User: Which surface of the target, an interleukin-18-like protein from Xenopus laevis, does this nanobody cover?

Target: MASYHCCPKICLEDEVDGFRLDKFSQPTATNLKNCMQHLLTFVHDVEPFAIFLPDENTEEHQAIFLLHKYRENCQHQNGLAVVFSKCSDNKMYVLCSSSCGEISFKEREIPNNIQSQASECIFYQRTFSDGSSSLRFESSVKKNFYLACEETESFQKLILKYCPPGNLDETIAMYISILPNYK

Starting nanobody: QVQLVESGGGLVQAGGSLRLSCAASGNVRGIIAWGWYRQTPGSQRELVATIQAGTKNHAGNTNYVDSVKGRFTISGDNAKNTVYLQMSSLKPEDTAVYYCNLVIYNEGAGKIEKYWGQGTQVTVSS

Co-folded model of the target and the binder:
């Protein structure tokens, strides 16, 4: 009988920390709203980016983002790993965060495997700790930094914002609606 | 509505510098982003540089096409409704008509609006 122990080496890359695209989960079409109930809206005429606008001021196709689920390899499950993408003008754009705290959409394909403990495209989907159904999305490359909104003169900008553990900051709260019939 | 006027182009020797400006006039509110594009005859416009509007707490992100990184710098002055492109170490292949682009959220109309300038010629002699 084999005794319990952590297998020291099976010589498989899936024992390395990293992420693998969940092949059995189709990407999910979603809308994202912030605490003001404004809709995340993709704009790409100058460069690809997103801002929050009222529903009535957003064309439907601009507000549909695909959510891709990843599985963490091996040991430490840090949470539900996700990637957001947007298809526009026959190009795929992926939402990324940097260790310098920048948010950007980068043109790239959705990777099947990410062999790193963190990736600029990976966010951890977490519950918002106020007991509501809202979510928060933590950068995998910058701990305790979350997708958030910040007011400008006329709209809210998508940013990456520090929120220490235990704090309730409504600007990091995100509300996701699933769009099951969208193709 | 909104009009964009580029200036600062001209003839310059290779290795030289130019500073382009693009001023927006009219009802300019809700600036989302500025861009600089360039075009040579017979080609499509090519993105050169972009700058997103900043917030109180965050500077706006910039982006550059690879061929100009380290040589060109985009900057904005939203108080003057103006964007700049500082061009250094100019090369003959930088010769083009340069256009600015402005994207705004027109809150009164409830929509995103896009504007182009008429262009300014940059010629880099070898």
């Amino acid at each position: 009988m084999a005794s319990y122990h952590c297998c020291p080496k099976i010589c498989l890359e899936d024992e390395v920390d990293g992420f693998r695209l969940d092949k059995f989960s189709q990407p999910t079409a979603t809308n994202l709203k912030n605490c003001m109930q404004h809709l995340l809206t993709f704009v790409h005429d100058v460069e690809p980016f997103a801002i929050f606008l009222p529903d009535e001021n957003t064309e439907e196709h601009q507000a549909i983002f695909l959510l891709h689920k990843y599985r963490e390899n091996c040991q430490h499950q840090n949470g539900l790993a996700v990637v957001f993408s947007k298809c526009s003008d026959n190009k795929m754009y992926v939402l990324c965060s940097s260790s310098c705290g920048e948010i950007s959409f980068k043109e790239r394909e959705i990777p099947n495997n990410i062999q790193s403990q963190a990736s600029e495209c990976i966010f951890y989907q977490r519950t918002f700790s106020d007991g509501s159904s809202s979510l928060r999305f933590e950068s995998s490359v910058k701990k305790n930094f979350y997708l958030a909104c910040e007011e400008t003169e006329s709209f809210q900008k998508l940013i990456l914002k520090y929120c220490p553990p235990g704090n309730l900051d409504e600007t990091i709260a995100m509300y996701i609606s699933i769009l099951p019939n969208y193709k | 509505q909104v009009q964009l006027v580029e200036s600062g182009g001209g003839l310059v020797q290779a290795g030289g510098s130019l500073r382009l400006s693009c001023a927006a006039s009219g009802n300019v509110r809700g600036i989302i982003a500025w861009g600089w594009y360039r075009q040579t005859p017979g080609s499509q416009r090519e993105l050169v540089a972009t700058i997103q509007a900043g917030t109180k707490n965050h500077a706006g992100n910039t982006n550059y096409v690879d061929s100009v990184k380290g040589r060109f710098t985009i900057s904005g002055d939203n108080a003057k409704n103006t964007v700049y492109l500082q061009m250094s170490s100019l090369k003959p292949e930088d010769t083009a008509v340069y256009y600015c682009n402005l994207v705004i959220y027109n809150e009164g109309a409830g929509k995103i609006e896009k504007y182009w300038g008429q262009g300014t010629q940059v010629t880099v002699s070898s």

Advisor: It covers strands and loops where hydrophobic Val46, Phe49, Ile51, Leu53 and Phe155 lie alongside charged Asp45, Glu47, Glu150 and Lys157. All structures and outcomes here are computed, with no experiment behind them. Numbering is sequential along each chain rather than following an antibody scheme.

User: Is the mutant with leucine in place of Gly30 worth pursuing for binding?

Advisor: No, it is predicted to bind far worse. This CDR1 glycine only grazes target residues Glu153 to Phe155. Leucine rests against the target's Ser154, but other contacts shift, and binder Arg29 loses its salt bridge to target Glu153. The loop may need glycine's small size or flexibility.

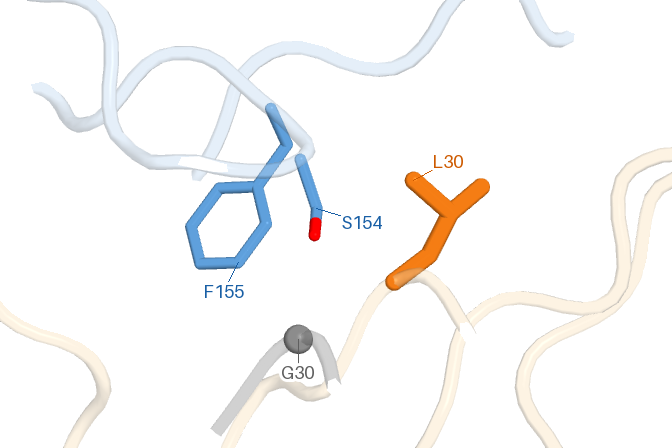
Leucine (orange) in place of Gly30 (gray), with target Ser154 and Phe155 (blue). Throughout, dashed lines are the polar contacts of just the one model drawn; some don't hold up in repeat predictions, and the text doesn't count them.

User: Is the interaction likely to be reinforced by glycine in place of Ile32?

Advisor: No, it is predicted to be severely undermined. Ile32, in CDR1, nestles against the target's Phe49, Ile51 and Phe155. The mutant cannot be placed reliably on the target, which suggests that this hydrophobic side chain is an anchor.

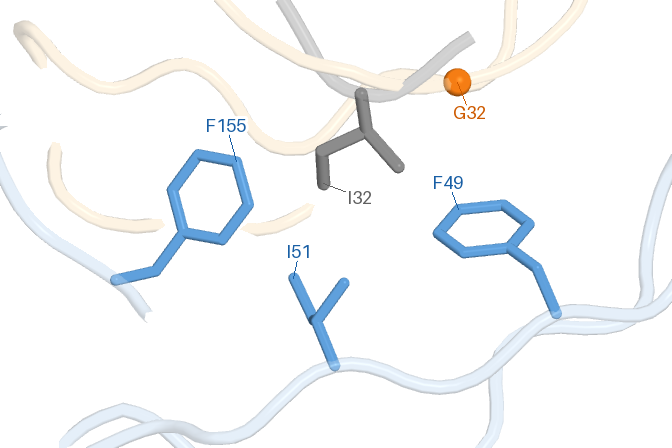
Glycine in place of Ile32, with target Phe49, Ile51 and Phe155.

User: What happens when the binder carries arginine in place of His58?

Advisor: Predicted binding improves, and this mutant becomes the working design. The CDR2 histidine hydrogen-bonds to target Glu150. Arginine forms a salt bridge there, lies against target Ile159 and hydrogen-bonds to the backbone of neighbouring Leu160. Its charge and reach seem to outweigh a lost hydrogen bond between binder Asn57's backbone and Glu150.

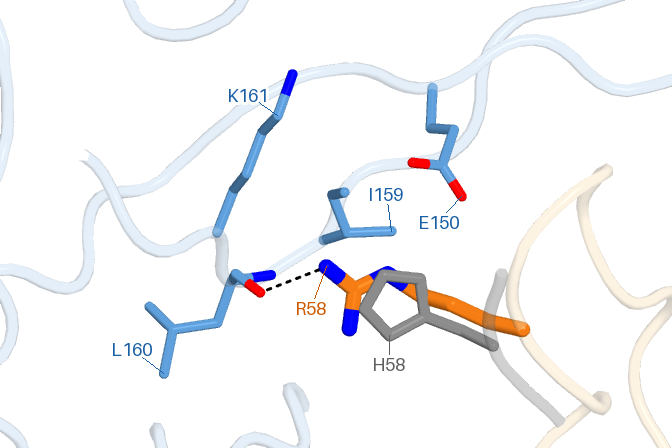
Arginine in place of His58, with target Glu150, Ile159, Leu160 and Lys161.

User: Might leucine in place of Gly110 be expected to weaken binding?

Advisor: Yes, poorer binding is expected than with the working design. This CDR3 glycine hardly meets the target's Asn57, whereas leucine presses against it. A hydrophobic group may be a poor partner for that polar amide.

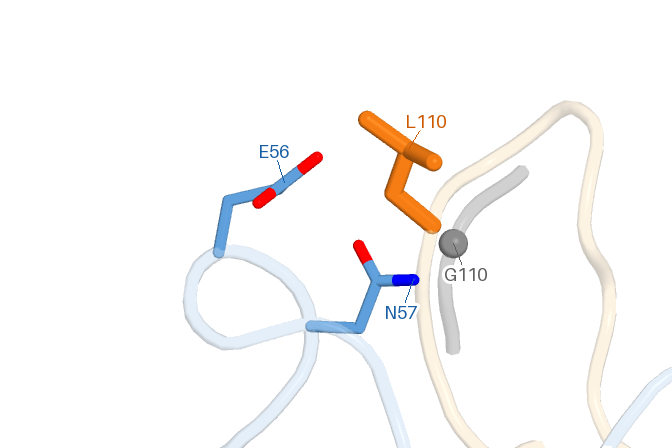
Leucine in place of Gly110, with target Glu56 and Asn57.

User: Is tryptophan in place of Thr50 worth pursuing?

Advisor: No, modelled binding is worse. Both side chains at this CDR2 position contact target Val46 and Glu47, but only threonine hydrogen-bonds to Glu47. Binder Gln52 and Tyr37 also lose hydrogen bonds, so the bulky ring probably disturbs a polar network.

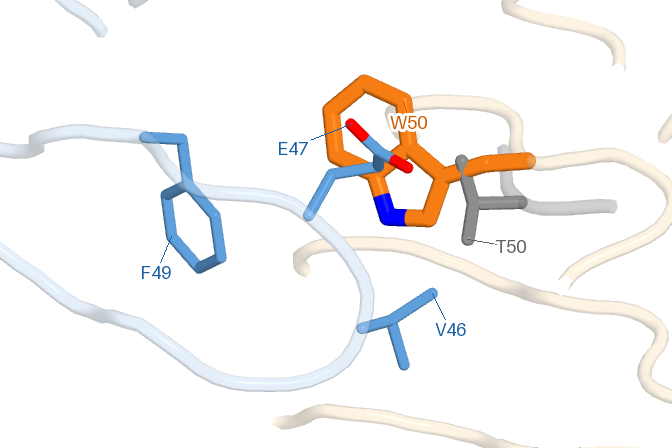
Tryptophan in place of Thr50, with target Val46, Glu47 and Phe49.

User: Is arginine in place of Tyr105 likely to reinforce the interaction?

Advisor: No, it is expected to undermine it. This CDR3 tyrosine spans the target's Leu53, Asn57, Ser154 and Phe155, hydrogen-bonding to that asparagine. Arginine keeps Leu53 and reaches the target's Pro54 and Ser154 backbone, but gives up Asn57 and Phe155. The aromatic ring apparently fits better.

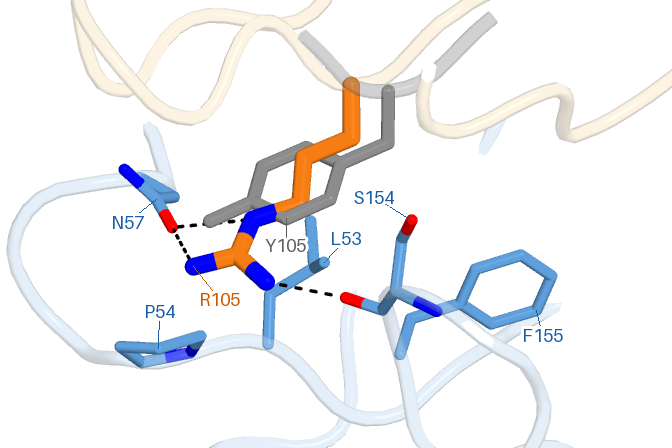
Arginine in place of Tyr105, with target Leu53, Pro54, Asn57, Ser154 and Phe155.

User: What happens with glutamate in place of Tyr105?

Advisor: Predicted binding deteriorates. Of tyrosine's target partners, only Leu53 remains. As with arginine, binder Asn61 also loses its hydrogen bond to target Ile103. Neither charge seems to substitute for the ring.

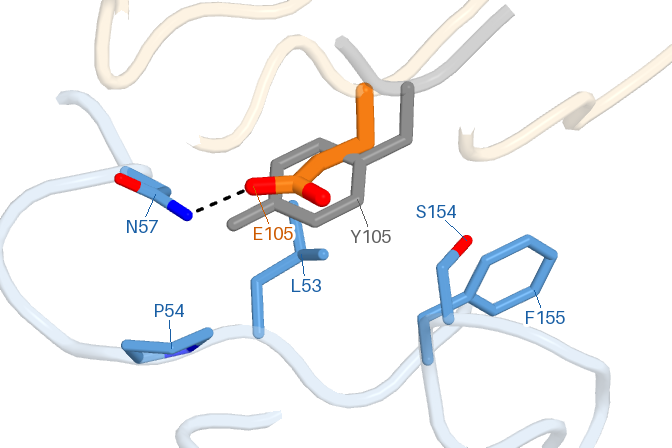
Glutamate in place of Tyr105, with target Leu53, Asn57, Ser154 and Phe155.

User: Might the mutant with proline in place of Asn101 bind more poorly?

Advisor: No, it is predicted to bind better, so proline joins Arg58 in the working design. The CDR3 asparagine only brushes target Val46, while proline settles against it, plausibly a better nonpolar match. Binder Gln52 and Val103 gain packing too, although Tyr37 and Asn61 lose hydrogen bonds to the target's backbone.

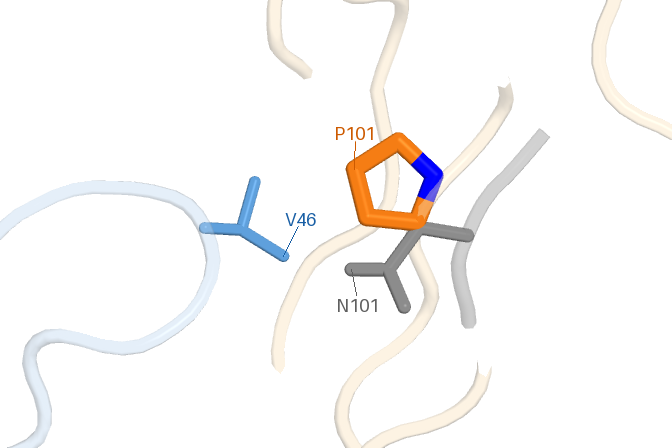
Proline in place of Asn101, with target Val46.

User: Is aspartate in place of Gln52 a replacement worth pursuing?

Advisor: No, computed binding is worse. The CDR2 glutamine hydrogen-bonds to both Glu47 and Lys157 on the target. Aspartate forms a salt bridge with Lys157 but puts negative charge near Glu47, which probably repels it. Binder Lys114 also loses its salt bridge to target Asp45.

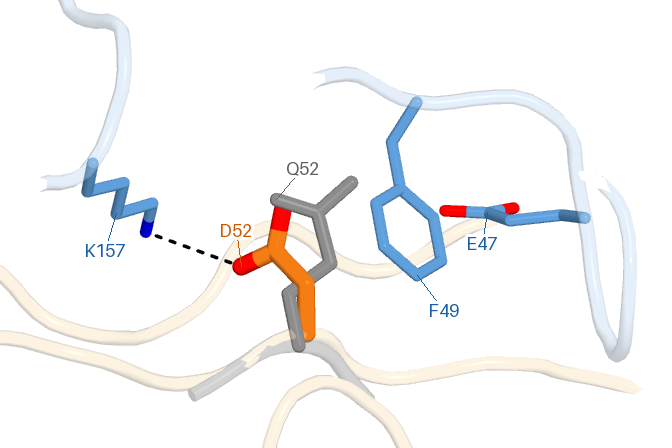
Aspartate in place of Gln52, with target Glu47, Phe49 and Lys157.

User: Is the interaction likely to be strengthened by tryptophan in place of Ile32?

Advisor: No, it is predicted to be greatly weakened. Tryptophan meets the same target residues as isoleucine, Phe49, Ile51 and Phe155, so the contacts alone do not explain the drop. Its size or shape may fit poorly.

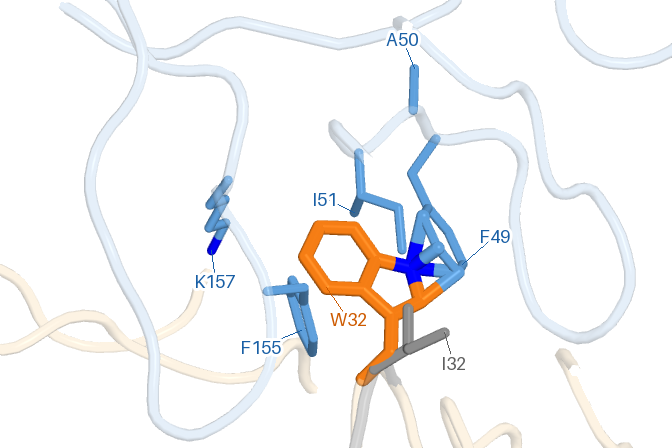
Tryptophan in place of Ile32, with target Phe49, Ile51 and Phe155.

User: What happens to binding with tyrosine in place of Thr50?

Advisor: It is expected to deteriorate. Like tryptophan here, tyrosine stays against target Val46 and Glu47 but lacks the hydrogen bond to Glu47. Binder Ala33 and Gln52 lose packing as well, suggesting that large rings crowd this spot.

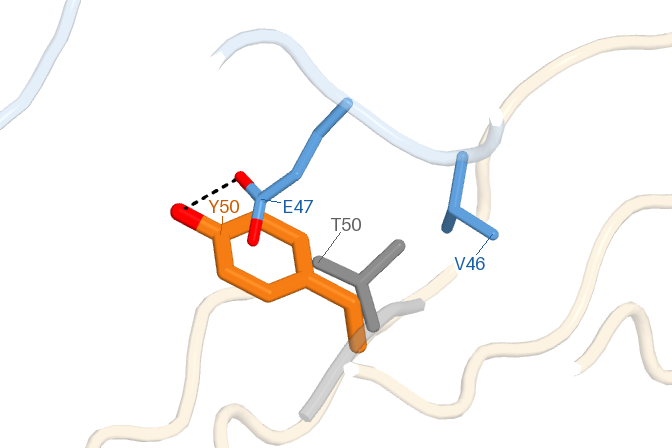
Tyrosine in place of Thr50, with target Val46 and Glu47.

User: Might tryptophan in place of Pro101 give poorer binding?

Advisor: Yes, poorer binding is expected. Tryptophan still contacts target Val46, but binder Ala33 no longer does, and framework Tyr37 loses its hydrogen bond to that valine's backbone. The larger ring may displace its neighbours.

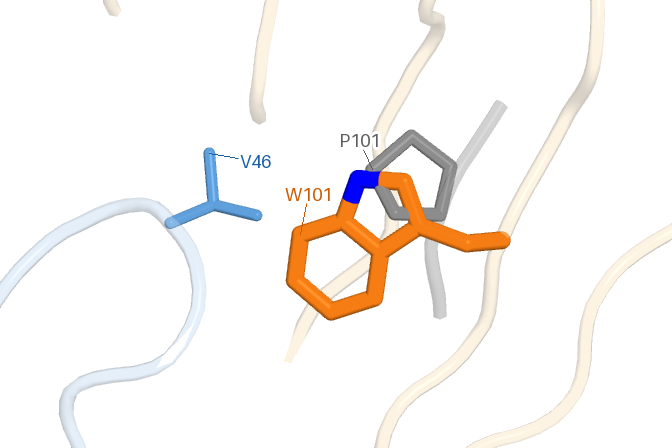
Tryptophan in place of Pro101, with target Val46.

User: Is the mutant with tryptophan in place of Gly35 worth pursuing?

Advisor: No, it is predicted to bind worse. The CDR1 glycine scarcely reaches target Val46, while tryptophan covers Val46, Glu47 and Phe49. However, binder Ala33 and Thr50 come away from Val46, and Gln52 loses its hydrogen bond to Glu47. The added bulk seems to cost more than it brings.

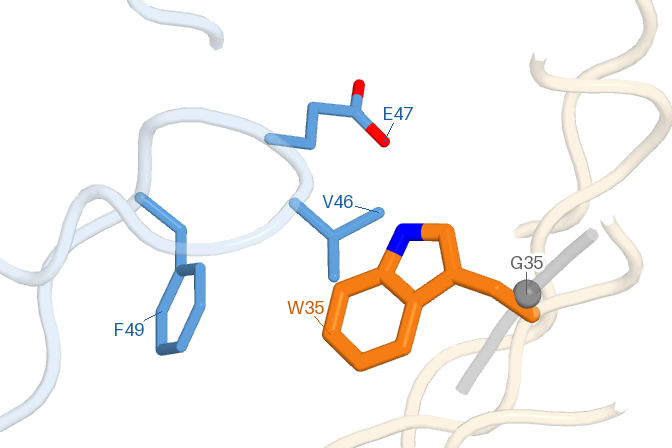
Tryptophan in place of Gly35, with target Val46, Glu47 and Phe49.

User: Is serine in place of Gly54 likely to reinforce the interaction?

Advisor: No, predicted binding stays about level, and the working design keeps glycine. Either residue at this CDR2 position only skims target Thr152. Binder Arg29 gains a salt bridge to target Glu153, without evident benefit.

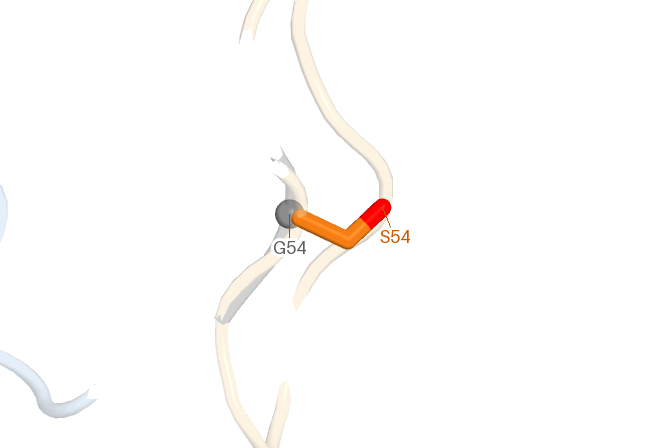
Serine in place of Gly54 in the binder.

User: What happens with leucine in place of Gly110 now that Pro101 is present?

Advisor: Predicted binding again deteriorates. Leucine turns glycine's glancing contact with target Asn57 into packing, and binder Gln52 gains contact with target Phe49. The polar mismatch, or lost loop flexibility, may matter in both backgrounds.

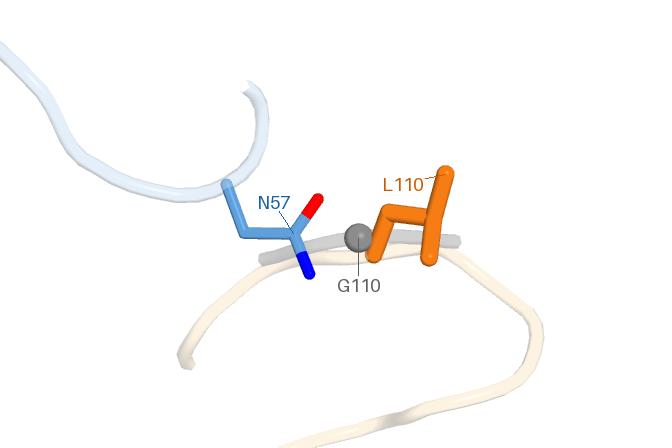
Leucine in place of Gly110, with target Asn57.

User: Which design comes out best overall?

Advisor: The one with arginine in place of His58 and proline in place of Asn101. Its interface is modelled with confidence, and it is predicted to bind far better than the starting nanobody.

Final design: QVQLVESGGGLVQAGGSLRLSCAASGNVRGIIAWGWYRQTPGSQRELVATIQAGTKNRAGNTNYVDSVKGRFTISGDNAKNTVYLQMSSLKPEDTAVYYCPLVIYNEGAGKIEKYWGQGTQVTVSS

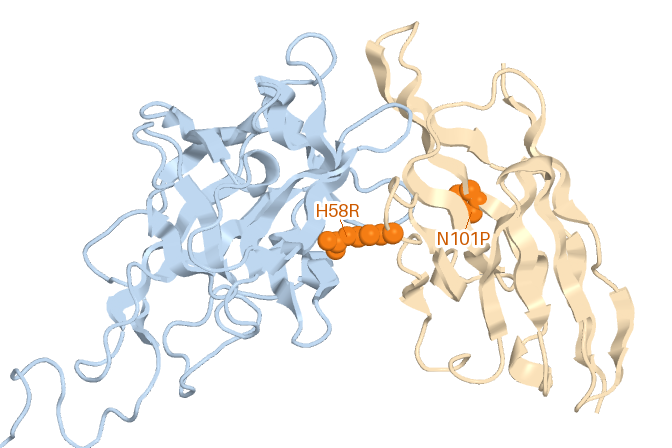
The final complex, with the target pale blue, the binder pale orange, and the Arg58 and Pro101 side chains as orange spheres.

User: What does this target want from a binder?

Advisor: The predictions favor closely fitted side chains on its hydrophobic surface: a medium-sized aliphatic Ile32 against target Phe49, Ile51 and Phe155, a compact Pro101 against target Val46, and an aromatic Tyr105 that covers target Leu53 and Phe155 while hydrogen-bonding to target Asn57.

Around these, they favor matched polar groups: small Thr50 bonding to target Glu47, neutral Gln52 bridging target Glu47 and Lys157, and long, positive Arg58 pairing with target Glu150.

They disfavor stripping away the binder's side chain at position 32, large aromatics at 32, 35, 50 or 101, leucine in place of Gly30 or Gly110, negative charge at 52, and either charge at 105. Extra bulk tends not to pay when it disturbs contacts that neighbouring residues already make.